The target is a DinB family protein from Bacteroidota.

Target sequence: MEIREACYNILDQVGAVIEQISDEEFVRPVQSFNGATIGQHFRHSLEFFQCLVKGYPQGAVSYDKRQHDKNLESNKILALDVINTVKLFIEHCDVNKAINLYVSYDPQNDKEVVVSSNMAREITYNIEHIVHHMALVKIGIKEVCPSVELPAEFGIAVSTIKYHKISSEG

Starting minibinder: DFEKKVEELENASEDEFAAYFVSLVLSAKSAAELKKAAKAFIKVKGSDGFDSQTDEFEKEAEKTEFSDFVYLRLTVVYAIIKKQ

In silico complex, binder last:
């Protein structure tokens, strides 16, 4: 099963990097982020996963209505706990389960459009979303966390990694 | 102790069950412990009993400062039960 393994591997990379980041570095304003923090980028991505998990039993997800948890962006231990729990969920969920995605395209009102989706598609979206934030965090880590060791493929899409391997011929 | 909480859950009255289950699920530190919580649930309420408890589980989760984390773990248990 490739989507579960892909999700596991991405979350493992995020967890390993968070373990290396100090409490102070996790919440330090980053100049390249216009004052946002590494913790805020991880919180944002993790909240999308939490929102998906919360909606799974009912088959309904609205990322626009997710709650913001400031403890998650400022407490790396809670971030690590969420990562480990999401990994366990991905192991056991039905990836074929139908999901209705509720989306608002107008920031001035609460009207939502319903889009037919499924768990595999929503997991794929969450992988792409967190990889995007990993790429941004990589910039912030290089700016403010010189002792953190990043995997070479951190924040790089799987399709880009495969292209490089094919081109190198090995 | 997680195993002590399992025992307490299995002996809980109808009125105590949701509070004991939320406490058990929040205390789990591994995949194995969450699987044990799912087994204990099935033993007491049956594999089809989870949906009838969701309102009580939500009520108990909101009493904690970790309600988002409790919901996450309750959903993991739900997924385990349905996979059985």

Every structure and binding effect we discuss is inferred by computation, and none has been measured.

## Trial 1

We begin with p.Phe69Trp/p.Val76Leu. The binder's Phe69 rests on target Leu78 and Val82, and its Val76 on target Thr85, Leu88 and Phe89.

The pair is predicted to be deleterious, so we keep the starting design. No reliable bound arrangement emerges. Both side chains grow, so crowding is plausible, though we cannot blame either alone.

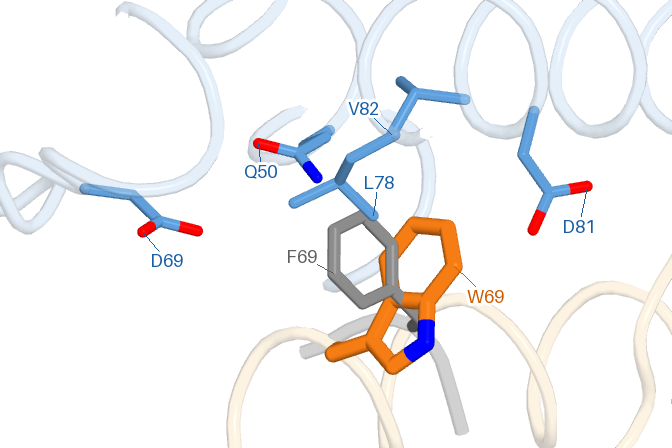
Here is p.Phe69Trp near target Leu78, Asp81 and Val82, with the old side chain gray, the new one orange and target residues blue. Dashes in these pictures mark polar contacts in a single prediction; some don't hold up in repeat predictions, and the text doesn't count them.

## Trial 2

Next is p.Phe66Tyr/p.Asp68Glu/p.Phe69Leu. Binder Phe66, in a loop, has no lasting contact. In the fifth helix, Asp68 sits near the target's similarly charged Asp69, and Phe69 touches target Leu78 and Val82.

This design comes out ahead in the prediction and becomes the running best. Tyr66 reaches target Leu78, Leu69 meets Leu78 and Asp81, and Glu68 forms a salt bridge with Lys54. Better packing or charge pairing could explain the gain.

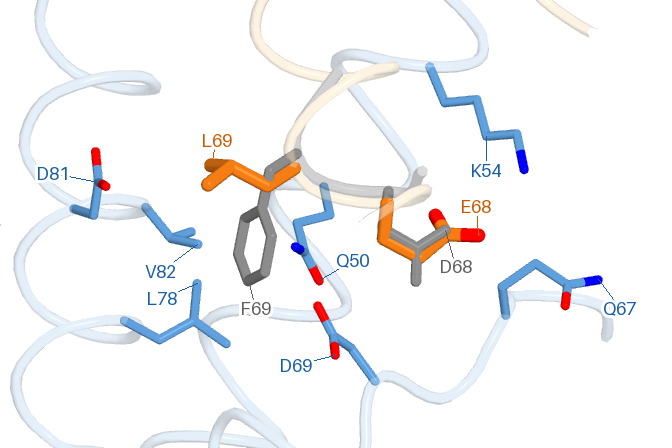
Mutations p.Phe69Leu/p.Asp68Glu, with target Lys54, Asp69, Leu78 and Asp81.

## Trial 3

With p.Lys82Glu, we reverse the charge of a binder residue that has no consistent target partner.

The mutation is predicted to boost binding, and we carry it forward. Glu82 lies against target Tyr56 and hydrogen-bonds to it. An acid probably also suits nearby target Lys97 better than another lysine does.

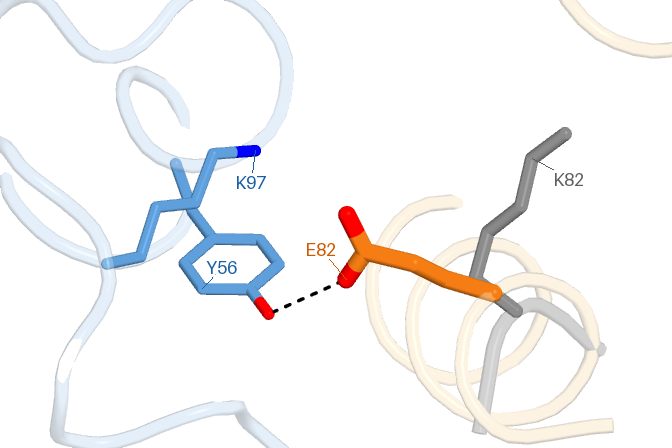
Mutation p.Lys82Glu beside target Tyr56 and Lys97.

## Trial 4

Now consider p.Glu68Asp/p.Tyr78Leu/p.Lys83Val. Binder Glu68 pairs with target Lys54, Tyr78 covers target Tyr56 and Pro57, and Lys83 grazes target Glu91 and His92.

By the score, this is far inferior to the running best, and we drop it. The complex cannot be modelled with confidence. Losing the aromatic ring at 78 may matter, but that change is not isolated.

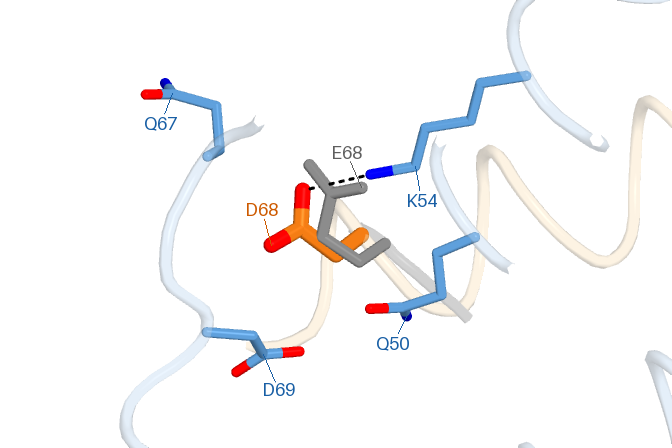
Mutation p.Glu68Asp among target Gln50, Lys54, Gln67 and Asp69.

## Trial 5

In p.Val76Gly/p.Glu82Ile, we replace the binder's Val76, which touches target Leu88 and Phe89, and its Glu82, which hydrogen-bonds to target Tyr56.

The design is predicted to bind much more weakly and is discarded, with no trustworthy placement to inspect. Glycine offers no side chain for packing and isoleucine's side chain cannot hydrogen-bond, so either could be costly.

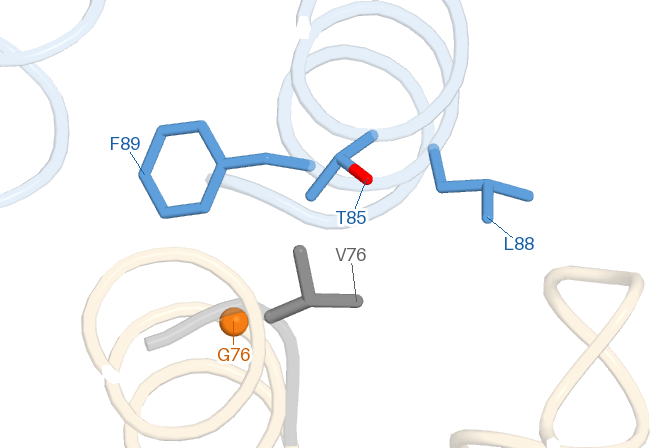
Mutation p.Val76Gly opposite target Thr85, Leu88 and Phe89.

## Trial 6

We turn to p.Glu68Tyr/p.Leu69Arg. Binder Glu68 contacts target Lys54 and Gln67, while Leu69 leans on target Asp81.

The predicted effect is neutral, and the running best stands. Tyr68 spreads over target Gln50, Lys54, Gln67 and Asp69 and hydrogen-bonds to the Cys51 backbone. Arg69 forms a salt bridge with target Asp81. Perhaps these gains merely offset losing the Lys54 bridge and binder Leu72's contact with target Thr85.

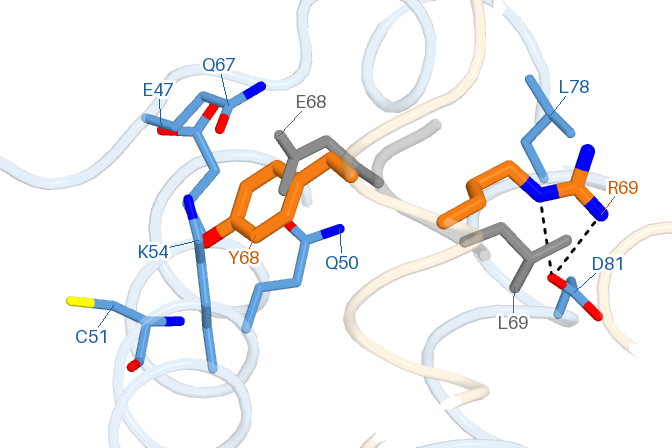
Mutations p.Glu68Tyr/p.Leu69Arg, with target Gln50, Cys51, Lys54 and Asp81.

## Trial 7

Here we have p.Leu72Met/p.Ile80Asn/p.Lys83Leu. Binder Leu72 nestles among target Gln50, Val53, Val82 and Thr85. Ile80 rests on target His92, which Lys83 brushes.

The prediction puts this design far behind, so we leave it. Its position on the target is uncertain. A longer residue at 72 might fit poorly, or a polar one at 80 might spoil nonpolar packing.

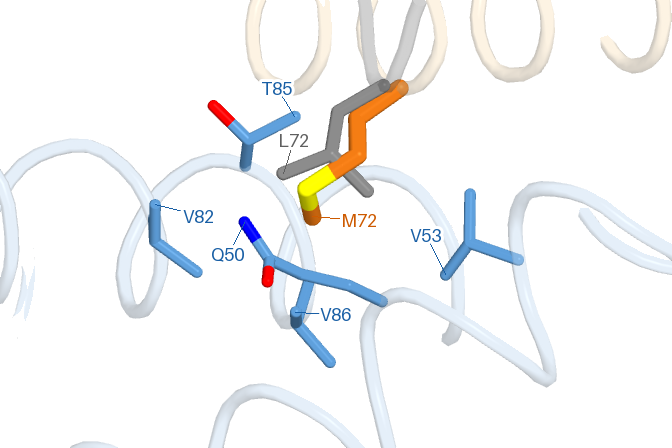
Mutation p.Leu72Met among target Gln50, Val53, Val82 and Thr85.

## Trial 8

The mutation p.Glu65Asn alters a binder loop residue that only skims target Asn71.

Predicted binding is essentially unchanged, and we keep Glu65. Asn65 finds no regular partner, suggesting that this peripheral position contributes little.

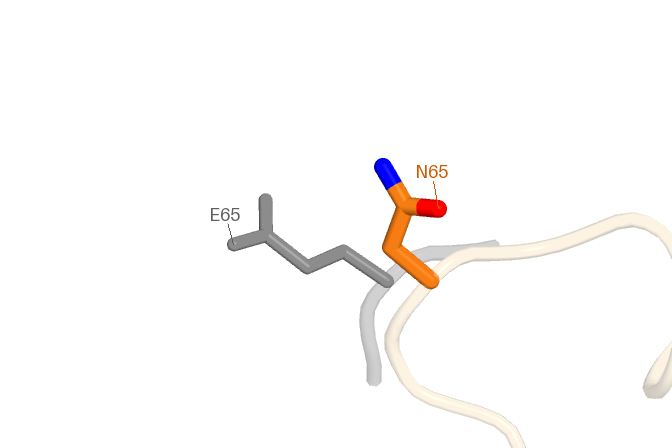
Mutation p.Glu65Asn, with no target residue near enough to draw.

## Trial 9

Then comes p.Thr75Gly. The binder's Thr75 sits against target Val53, Tyr56, Pro57 and Phe89.

This is predicted to be beneficial and gives us a new running best. Gly75 makes only glancing contact with target Val53, Pro57 and Phe89, and binder Leu69 leaves target Asp81. The contacts don't explain the gain, though removing bulk may let the helix settle more comfortably.

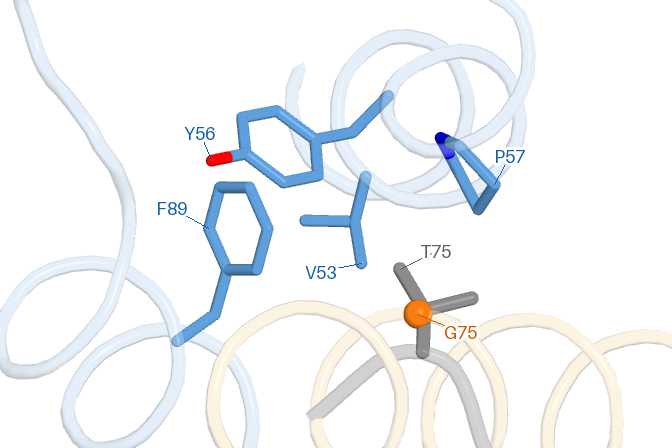
Mutation p.Thr75Gly facing target Val53, Tyr56, Pro57 and Phe89.

## Trial 10

Take p.Lys35Glu/p.Tyr66Phe/p.Arg73Tyr. Binder Lys35, in the third helix, grazes target Leu88 and His92. Tyr66 currently has no stable contact, and Arg73 forms a salt bridge with target Asp81.

The design scores about level with the running best and is not kept. Glu35 and Phe66 remain marginal. Tyr73 hydrogen-bonds to target Asp81 and lies on Thr85, plausibly compensating for the lost bridge.

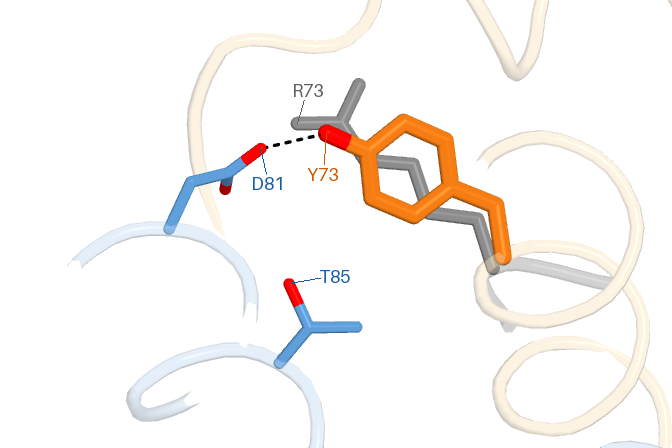
Mutation p.Arg73Tyr beside target Asp81 and Thr85.

## Trial 11

Next, p.Leu72Thr/p.Arg73Lys changes neighboring binder residues. Leu72 contacts target Gln50, Val53, Val82 and Thr85, and Arg73 pairs with target Asp81.

The result is predicted to bind more tightly, so both mutations stay. Thr72 hydrogen-bonds to target Gln50 while still touching Val53 and Thr85, and Lys73 preserves the salt bridge. A compact hydroxyl-bearing residue may suit this partly polar site, although lysine could share the credit.

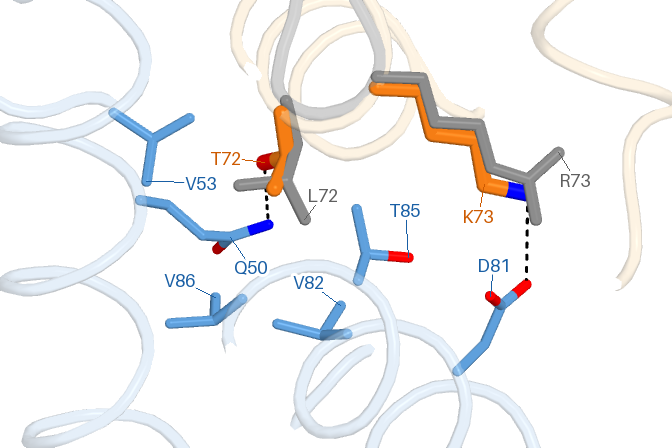
Mutations p.Leu72Thr/p.Arg73Lys, with target Gln50, Val53, Asp81 and Thr85.

## Trial 12

On its own, p.Glu68Asp shortens the binder side chain that pairs with target Lys54 and touches Gln67.

The change is predicted to be neutral, and Glu68 remains. Asp68 loses the bridge and sits near the target's negative Asp69. So that bridge seems dispensable, and other mutations probably drove the outcomes of trials 2 and 4.

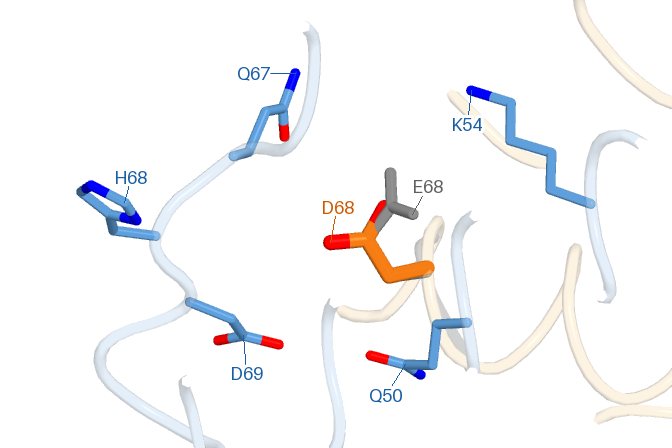
Mutation p.Glu68Asp near target Lys54, Gln67 and Asp69.

## Trial 13

Now we try p.Lys35Leu/p.Val76Ile/p.Glu82Asp. Binder Lys35 skims target Leu88 and His92, and Val76 touches target Thr85, Leu88 and Phe89. Glu82 hydrogen-bonds to target Tyr56 and now also pairs with Lys97.

These mutations are predicted to diminish binding sharply, and we set them aside. Leu35 has no steady partner, while Ile76 keeps valine's. Asp82 loses both polar interactions, and binder Lys83 loses a hydrogen bond to the target's Glu91 backbone. Aspartate may be too short, though extra bulk at 76 could also hurt.

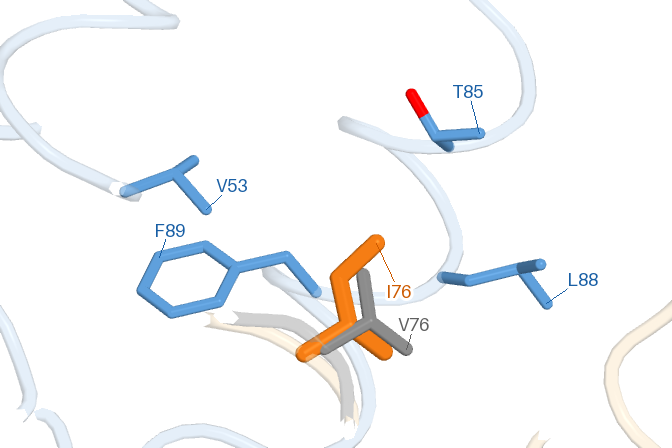
Mutation p.Val76Ile against target Thr85, Leu88 and Phe89.

## Trial 14

With p.Glu68Pro/p.Ala79Leu, we replace binder Glu68, the partner of target Lys54, and Ala79, which meets target Phe89 and His92.

The prediction is roughly a tie, leaving the running best in place. Pro68 touches target Gln67 and Asp69, and Leu79 additionally reaches Tyr56 and Cys93. But binder Leu34, Thr72 and Ile80 lose packing, so gains and losses may cancel.

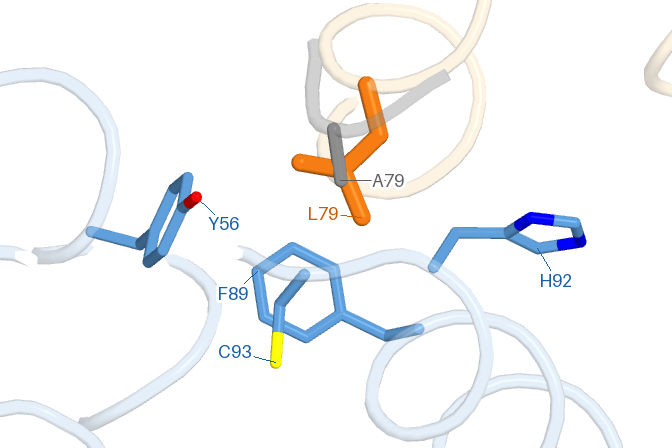
Mutation p.Ala79Leu among target Tyr56, Phe89, His92 and Cys93.

## Trial 15

Consider p.Val76Ala/p.Lys83Ser. Binder Val76 contacts target Thr85, Leu88 and Phe89, while Lys83 lies on target His92 and hydrogen-bonds to the Glu91 backbone.

This design is superior by the score, and we adopt it. Ala76 retains target Phe89, and Ser83 hydrogen-bonds to His92. Binder Ala79 gains target Cys93 and Ile80 gains Leu88, although Thr72 leaves Val53. The smaller side chains may let this end of the helix sit closer.

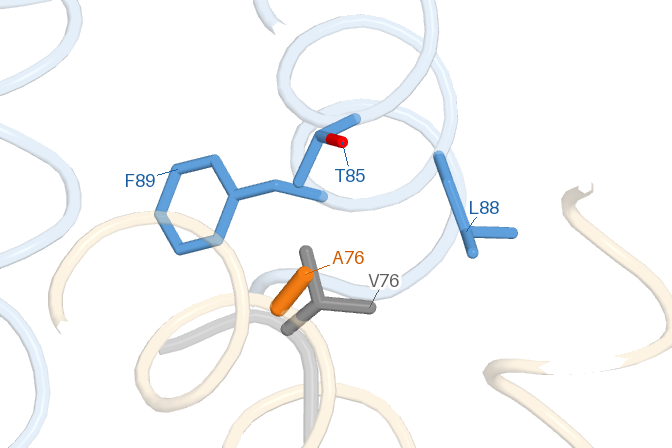
Mutation p.Val76Ala opposite target Thr85, Leu88 and Phe89.

## What the target wants

The overall best combines trials 2, 3, 9, 11 and 15. It has a confidently modelled interface and comes out far ahead of the start in the prediction.

Final sequence: DFEKKVEELENASEDEFAAYFVSLVLSAKSAAELKKAAKAFIKVKGSDGFDSQTDEFEKEAEKTEYSELVYTKLGAVYAIIESQ

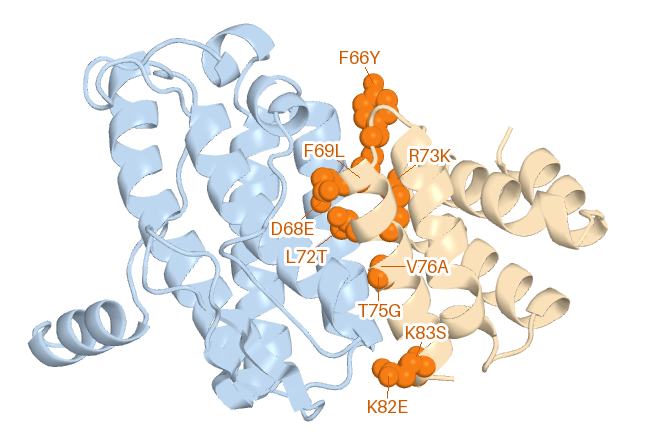
The whole final complex, with the target pale blue, the binder pale orange and side chains that differ from the start as orange spheres.

The binder's fifth helix carries the interface, supported by Ala31 and Leu34 on target Leu88. The predictions favor small central residues: glycine at 75, alanine at 76 facing target Phe89, and threonine at 72 bonding to target Gln50. Around them, the best design keeps an aromatic ring at 78 on target Tyr56 and Pro57, and nonpolar residues at 79 and 80 near target His92.

For polar partners, the predictions favor glutamate at binder position 82 for target Tyr56 and Lys97, lysine at 73 for target Asp81, and serine at 83 for target His92. Binder positions 65 and 68 appear tolerant.

They argue against enlarging position 76 or stripping it to glycine, and against giving up Glu82 or Tyr78, although those changes always came with others. Added contacts alone need not improve predicted binding.